The surface this nanobody covered was built around an exposed strand, with helices on one side and a further strand and loops nearby. It belongs to a DUF4262 domain-containing protein from Branchiibius. All the structures and outcomes here were computed, so experiments might tell a different story.

The target sequence: MARMTRESWRRQRDSDLRAKIRRYGYTVLHIGGGCDDPACTEPHSPLSEQFGYTVGLTEHGHPELLVSGLVALDSYRLLNNLGHNIVDHGDRLRPGELIDFGGFGIGAVVEIEDSSRQLTVANEFYRVPYRLPIAALRVVVAGSDRFN

The starting nanobody: QVQLQESGGGLVQAGGSLRLSCAASGHTSSIRFVGWFRQAPGKEREFVGAISWSSGSTSYADSVKDRFTISRDNAKNTVYLEMNNLKPEDTAVYYCAANNGPYFSISYAGSYSYWGQGTQVTVSS

The predicted pose of the binder on its target:
């Protein structure tokens, strides 16, 4: 198998992301959770360094969402519930409002000043040269605020 | 499909206490959260506080924090607003409201699909 260049790998990733966004409206990535497949080399980070985020909400006129400090399953569960509601029902999460995150409790969202630091895949996917990083919100639920 | 009825309003002296009830009937299994709002004459309706149906978590507007408490009686499909240390500025018509989706903001009145008729609370000096 020929080695893929960084640009070729990025194009394949972006094609896969586009297909998921077309099918589901958005997708969720989780960082630091590792993987169980023997062929996968993703590291397993401490929970305090793990986070999940959306790719695709930008196309629906909504900032991407990020949550820190949850295990992968909970990141997927929380972000999919929010993402489906935004895409299918036109809900919008706004800083300054209190939000019921269901079993995760009542919390809020806050703006992320520089989304390129954590939402790297989303920024590479949507960013054009000489534009600001994409708009993103941090989901803050009770007991998860240690990452801001 | 959800009906809400407030009760417990009335006249009370400043520093006093009052408990409002919000009885829910109809398709109550779909409720996500119940909120309390109030409206004084000539003012816009304002958020007072809310309780999540699934988690039991509560949250309150800053103006009533530490004085008001929201609770729920699981058996009666009833939410209570206990108001303590009442002040003349708490005088308003109090409404309970219910959300069964799709909007998740508890502090935004537009998230609530079902509203009660309101109950008057008057706090005298």
């Amino acid at each position: 198998m020929a080695r893929m260049t960084r640009e070729s790998w990025r194009r394949q990733r972006d094609s896969d992301l586009r297909a998921k966004i077309r099918r589901y409206g958005y997708t969720v990535l989780h960082i630091g959770g590792g993987c169980d497949d023997p062929a996968c080399t993703e590291p397993h980070s401490p929970l305090s360094e793990q986070f999940g985020y959306t790719v695709g909400l930008t196309e629906h006129g909504h900032p991407e969402l990020l949550v820190s400090g949850l295990v992968a399953l909970d990141s997927y569960r929380l972000l999919n519930n929010l993402g489906h509601n935004i895409v299918d029902h036109g809900d919008r999460l706004r800083p300054g409002e209190l939000i019921d995150f269901g079993g995760f409790g009542i919390g809020a969202v806050v703006e992320i000043e520089d989304s390129s630091r954590q939402l790297t895949v989303a920024n590479e996917f949507y960013r054009v040269p000489y534009r600001l990083p994409i708009a993103a919100l941090r989901v803050v639920v009770a007991g998860s605020d240690r990452f801001n | 499909q959800v009906q809400l009825q407030e009760s417990g309003g009335g006249l009370v002296q400043a520093g006093g206490s009052l408990r409002l009830s919000c009885a829910a009937s109809g398709h109550t299994s779909s409720i996500r959260f119940v909120g309390w709002f109030r409206q004084a004459p000539g003012k816009e309706r304002e958020f007072v506080g809310a309780i999540s149906w699934s988690s039991g978590s509560t949250s309150y507007a800053d103006s009533v924090k530490d004085r008001f408490t929201i609770s729920r009686d699981n058996a009666k499909n009833t939410v209570y607003l206990e108001m303590n240390n009442l002040k003349p500025e708490d005088t308003a018509v109090y409404y309970c409201a219910a959300n069964n989706g799709p909007y998740f903001s508890i502090s935004y009145a537009g998230s609530y699909s079902y509203w009660g008729q309101g109950t008057q609370v008057t706090v005298s000096s």

Residues are numbered sequentially along each chain, without an antibody scheme. At the start, the binder's CDR3 loop lay along the strand, its F104 and I106 pairing backbone to backbone with target D100 and L98. From CDR1, binder R32 formed a salt bridge with D100.

## Variant 1: S107T

We begin with S107T in CDR3, which ranked higher and became the working design. Like serine, threonine hydrogen-bonded to the backbone of target L98 and packed against that residue. The pose shifted, however: binder F33 reached target I106, and binder Y103 moved from target D91 to L78 and N81, while binder F47 and P102 left target L98 and H89. The added methyl group may have favored this new seating.

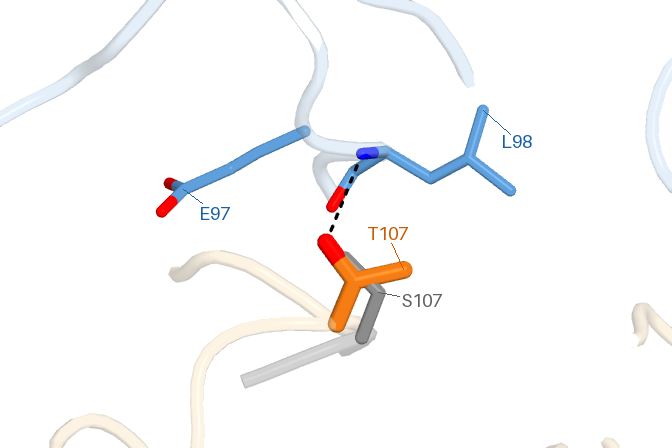
S107T beside target E97 and L98, with the old side chain gray, the new one orange and target residues blue. Dashes in these pictures mark polar contacts in a single prediction; a bond that most other predictions lack is treated as absent in the text.

## Variant 2: P102K, I106Y, T107L

Combining P102K, I106Y and T107L ranked far lower than the working design, and gave no reliable pose. Binder I106 had nestled among target L98, I99, D100 and the target's own I106. Tyrosine may have been too large there, and leucine at 107 had no hydroxyl to offer L98, but the effects could not be separated.

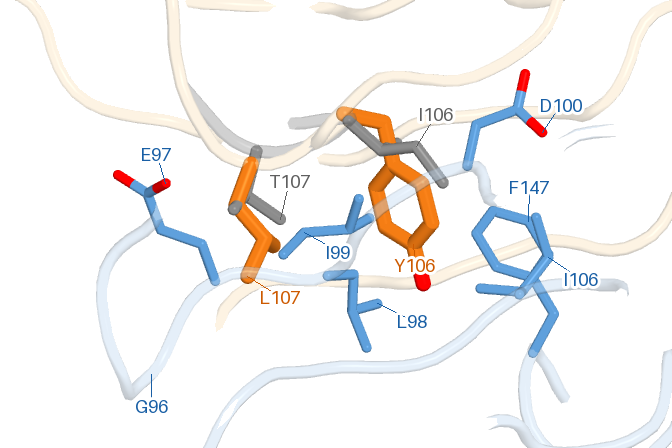
I106Y and T107L laid onto the earlier pose, near target L98, D100 and I106.

## Variant 3: Y103F, I106L, Y108F

Next came Y103F, I106L and Y108F, which together ranked far lower. The binder could not be placed with confidence. Its Y108 had only grazed target R94 and E97, whereas its Y103 and I106 were closely packed. Leucine's different branching might have spoiled the fit against the strand.

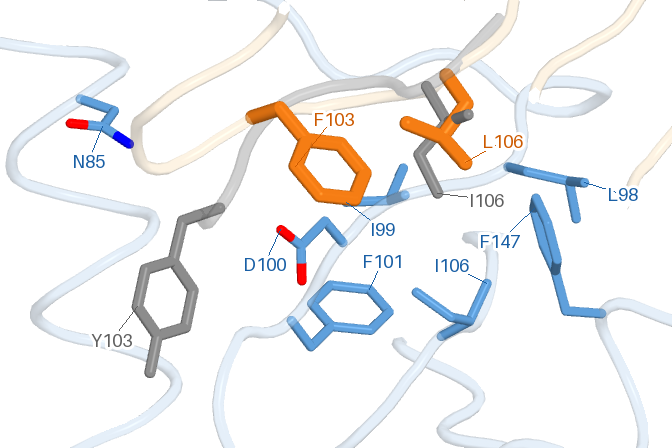
Y103F and I106L on the earlier pose, with target N85, L98, D100 and F101.

## Variant 4: P102L, F104V

With P102L and F104V, the design ranked far lower. Valine kept the backbone bond to target D100 but lost phenylalanine's packing against N85 and D91. Leucine gained a backbone hydrogen bond to target N85, while binder I106 slipped off target I99. Removing a rigid proline or adding a branched valine may have reshaped the loop.

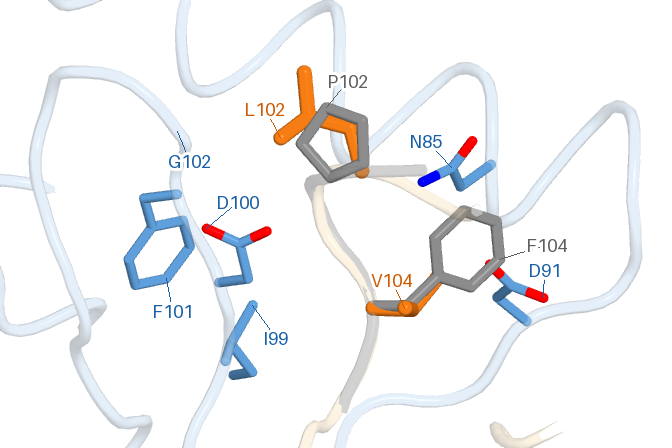
F104V and P102L near target N85, D91 and D100.

## Variant 5: S59T, Y103I

The pair S59T and Y103I ranked far lower, leaving the pose uncertain. Binder S59 had touched target F147, and binder Y103 had rested among target L78, N81, L82 and F101. Isoleucine probably could not cover that patch as a ring did, although the CDR2 mutation may have contributed.

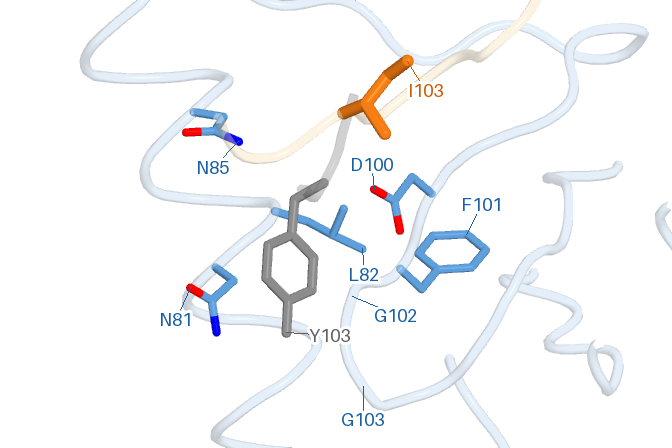
Y103I laid onto the earlier pose, beside target N81, L82, N85 and F101.

## Variant 6: F33Y, P102V

A far lower ranking followed F33Y and P102V. Binder F33 had packed against target D100, I106 and F147, but tyrosine kept only D100, perhaps because its hydroxyl suited the hydrophobic neighbors poorly. Valine, like proline, made little contact. Elsewhere, binder R32 lost its salt bridge, and binder F104 left target N85 and D91.

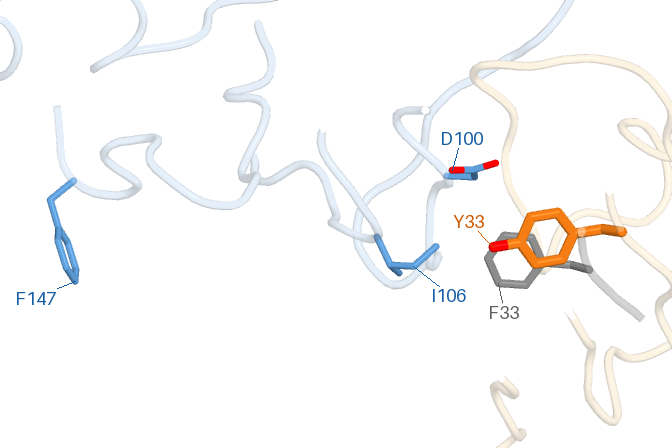
F33Y with target D100, I106 and F147.

## Variant 7: R32N, Y108N

Introducing R32N and Y108N ranked the design lower. Binder position 108 still only brushed the target. At 32, the salt bridge to target D100 became a hydrogen bond from a neutral side chain, so the lost charge pairing seemed the likelier cause.

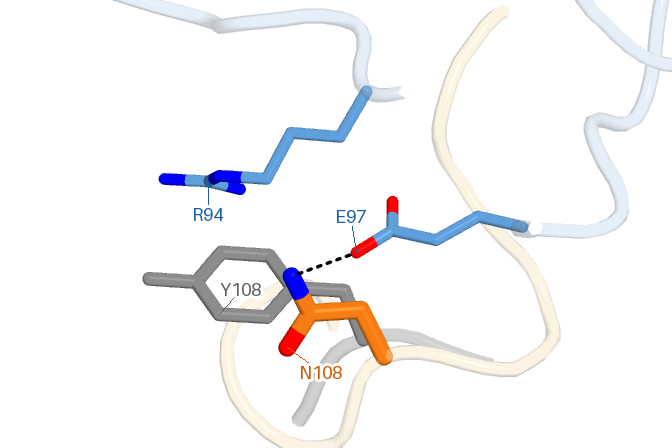
Y108N near target R94 and E97.

## Variant 8: F33I, P102N, S105K

The variant carrying F33I, P102N and S105K ranked far lower. No dependable pose emerged, so only the old contacts offered clues. Binder S105 had hydrogen-bonded to target E97 and the L98 backbone. Lysine complements glutamate in charge but may have been too long for that spot, and the ring at binder 33 was gone too.

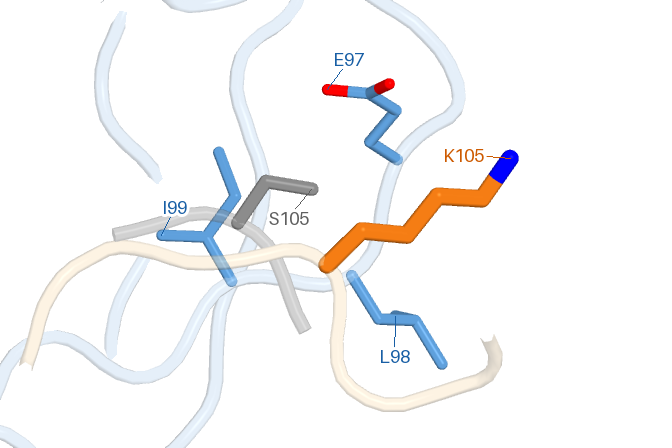
S105K beside target E97, L98 and I99.

## Variant 9: P102L, S105R, I106F

Together, P102L, S105R and I106F ranked far lower, with no trustworthy placement. Binder positions 105 and 106 had sat close against target E97 and L98. Enlarging both could have pushed the paired backbones apart, though losing the proline may also have mattered.

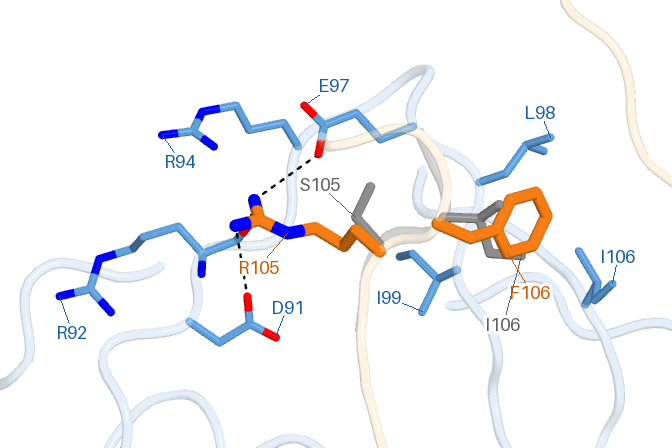
I106F and S105R near target E97, L98, I99 and I106.

## Variant 10: N99T, Y108S, S111G

With N99T, Y108S and S111G, the variant ranked higher, and all three mutations entered the working design. These binder positions had little or no contact with the target, before or after. Binder R32 gained packing against target D100, but the contacts did not really explain the improvement or single out a mutation.

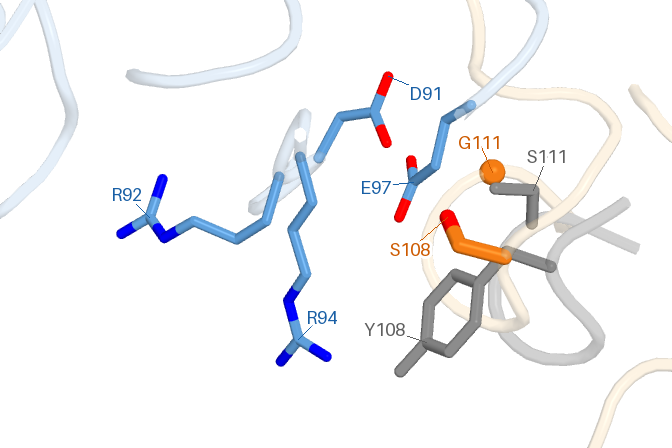
Y108S and S111G with target D91, R92, R94 and E97.

## Variant 11: S52N

In CDR2, S52N ranked about level with the working design and was not kept. Serine had made no steady contact, while the longer asparagine hydrogen-bonded to target D145. Such a bond may do little more than replace bonds to water.

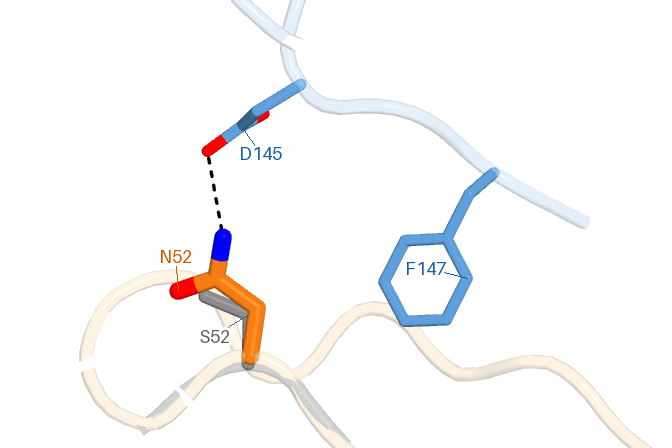
S52N beside target D145 and F147.

## Variant 12: Y103F

On its own, Y103F left the ranking essentially unchanged, so tyrosine stayed. Phenylalanine kept the backbone bond to target D100 and the packing against L78 and F101, while shifting toward D74 and R77. CDR2 gained contact with target N148, and binder S105 lost its hydrogen bond to target E97. The hydroxyl seemed dispensable, which pointed to the other mutations in variant 3.

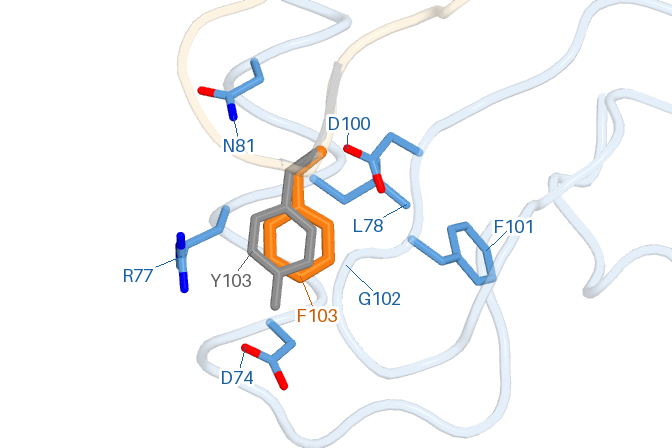
Y103F near target D74, R77, L78 and F101, with the old binder laid onto the new pose.

## Variant 13: I106V

The single mutation I106V ranked far lower. Valine kept its backbone bond and packing with target L98, but no longer reached target I99, D100, I106 or F147. Neighboring binder T107 also lost hold of L98. Isoleucine's extra carbon apparently helped seat this whole stretch of loop.

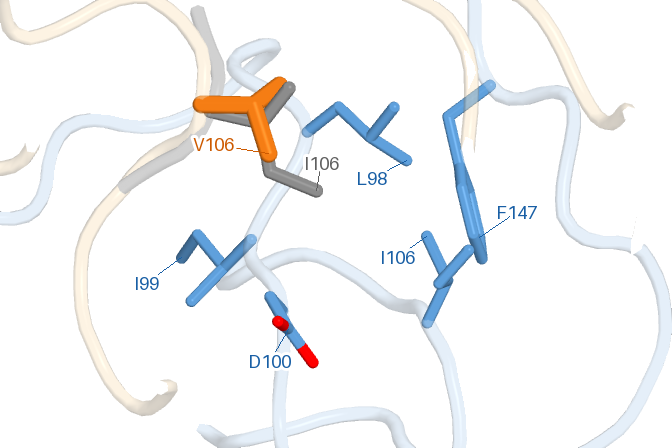
Binder I106V among target L98, I99, D100, I106 and F147.

## Variant 14: F33M

Back in CDR1, F33M ranked far lower and yielded no convincing pose. Methionine is hydrophobic but flexible, and it lacks the flat face that phenylalanine had presented to target D100, I106 and F147. Shape appeared to matter here as well as hydrophobicity.

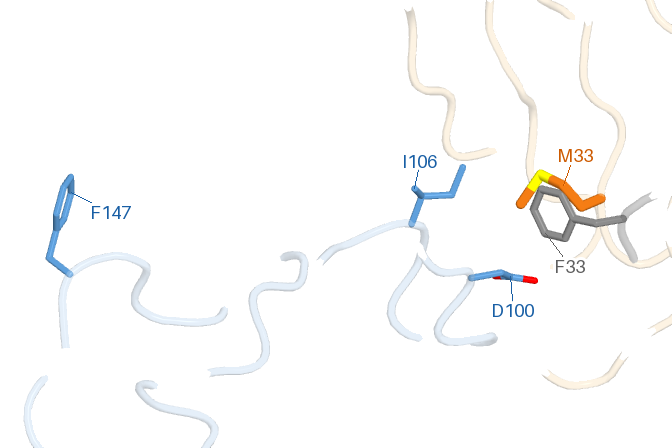
F33M near target D100, I106 and F147.

## Variant 15: F104N, A109P

Pairing F104N with A109P ranked higher, and both were carried forward. Asparagine gave up the ring's packing against target N85 but preserved the backbone bond to D100. Binder position 109 had no steady contact either way. Proline may have stiffened the loop, or a polar residue may have suited 104, but the contacts did not settle it.

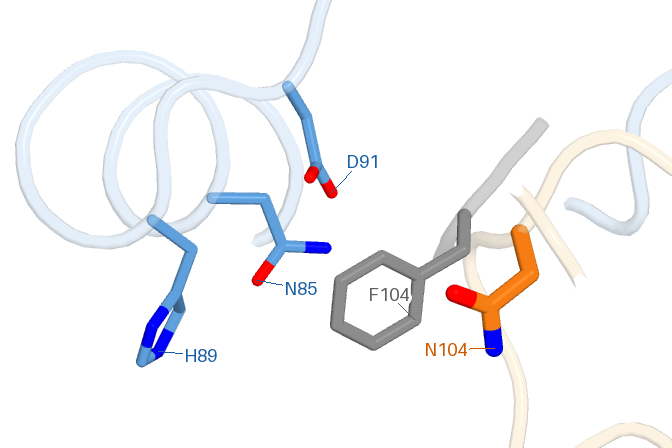
F104N with target N85, H89 and D91.

## Variant 16: T107D

With T107D, the variant ranked far lower, and its position on the target was unresolved. Threonine had packed against target L98 and hydrogen-bonded to its backbone. Aspartate's charged side chain cannot donate a hydrogen bond, and may have been repelled by target E97.

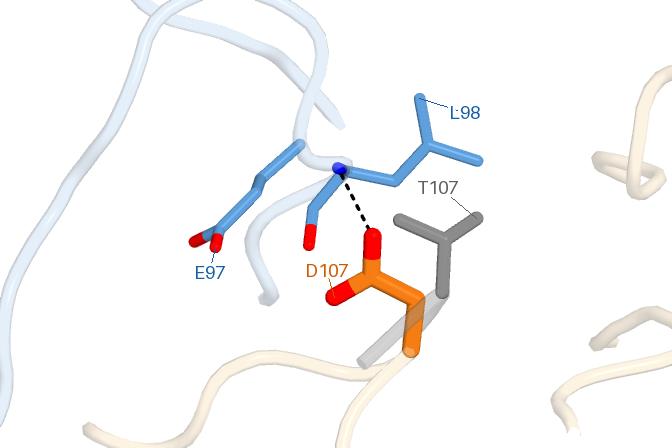
T107D beside target E97 and L98.

## The resulting design

The best design was variant 15, carrying N99T, F104N, S107T, Y108S, A109P and S111G. It ranked far higher than the start, with a confidently predicted interface.

Its sequence: QVQLQESGGGLVQAGGSLRLSCAASGHTSSIRFVGWFRQAPGKEREFVGAISWSSGSTSYADSVKDRFTISRDNAKNTVYLEMNNLKPEDTAVYYCAATNGPYNSITSPGGYSYWGQGTQVTVSS

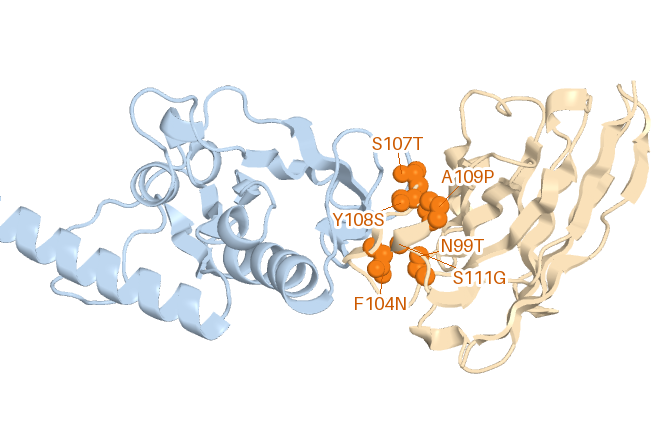
The final complex, with the target pale blue, the binder pale orange and side chains that differ from the start as orange spheres.

So what does this target want? The predictions favor a CDR3 whose backbone, at 103, 104 and 106, pairs with the target strand at D100 and L98. They favor isoleucine at binder 106 and phenylalanine at 33, both against target I106 and F147, and threonine at 107 to hold target L98. Binder 103 appears to need an aromatic ring, with or without a hydroxyl, whereas 104 can do without one. On weaker evidence from combined mutations, they favor keeping binder R32 opposite target D100, a small S105 beside target E97, and proline at 102.

The mutations to avoid are those that resize binder 106, replace the phenylalanine at 33 or put a negative charge at 107. The predictions leave more freedom at 99, 108, 109 and 111, where the binder hardly meets the target.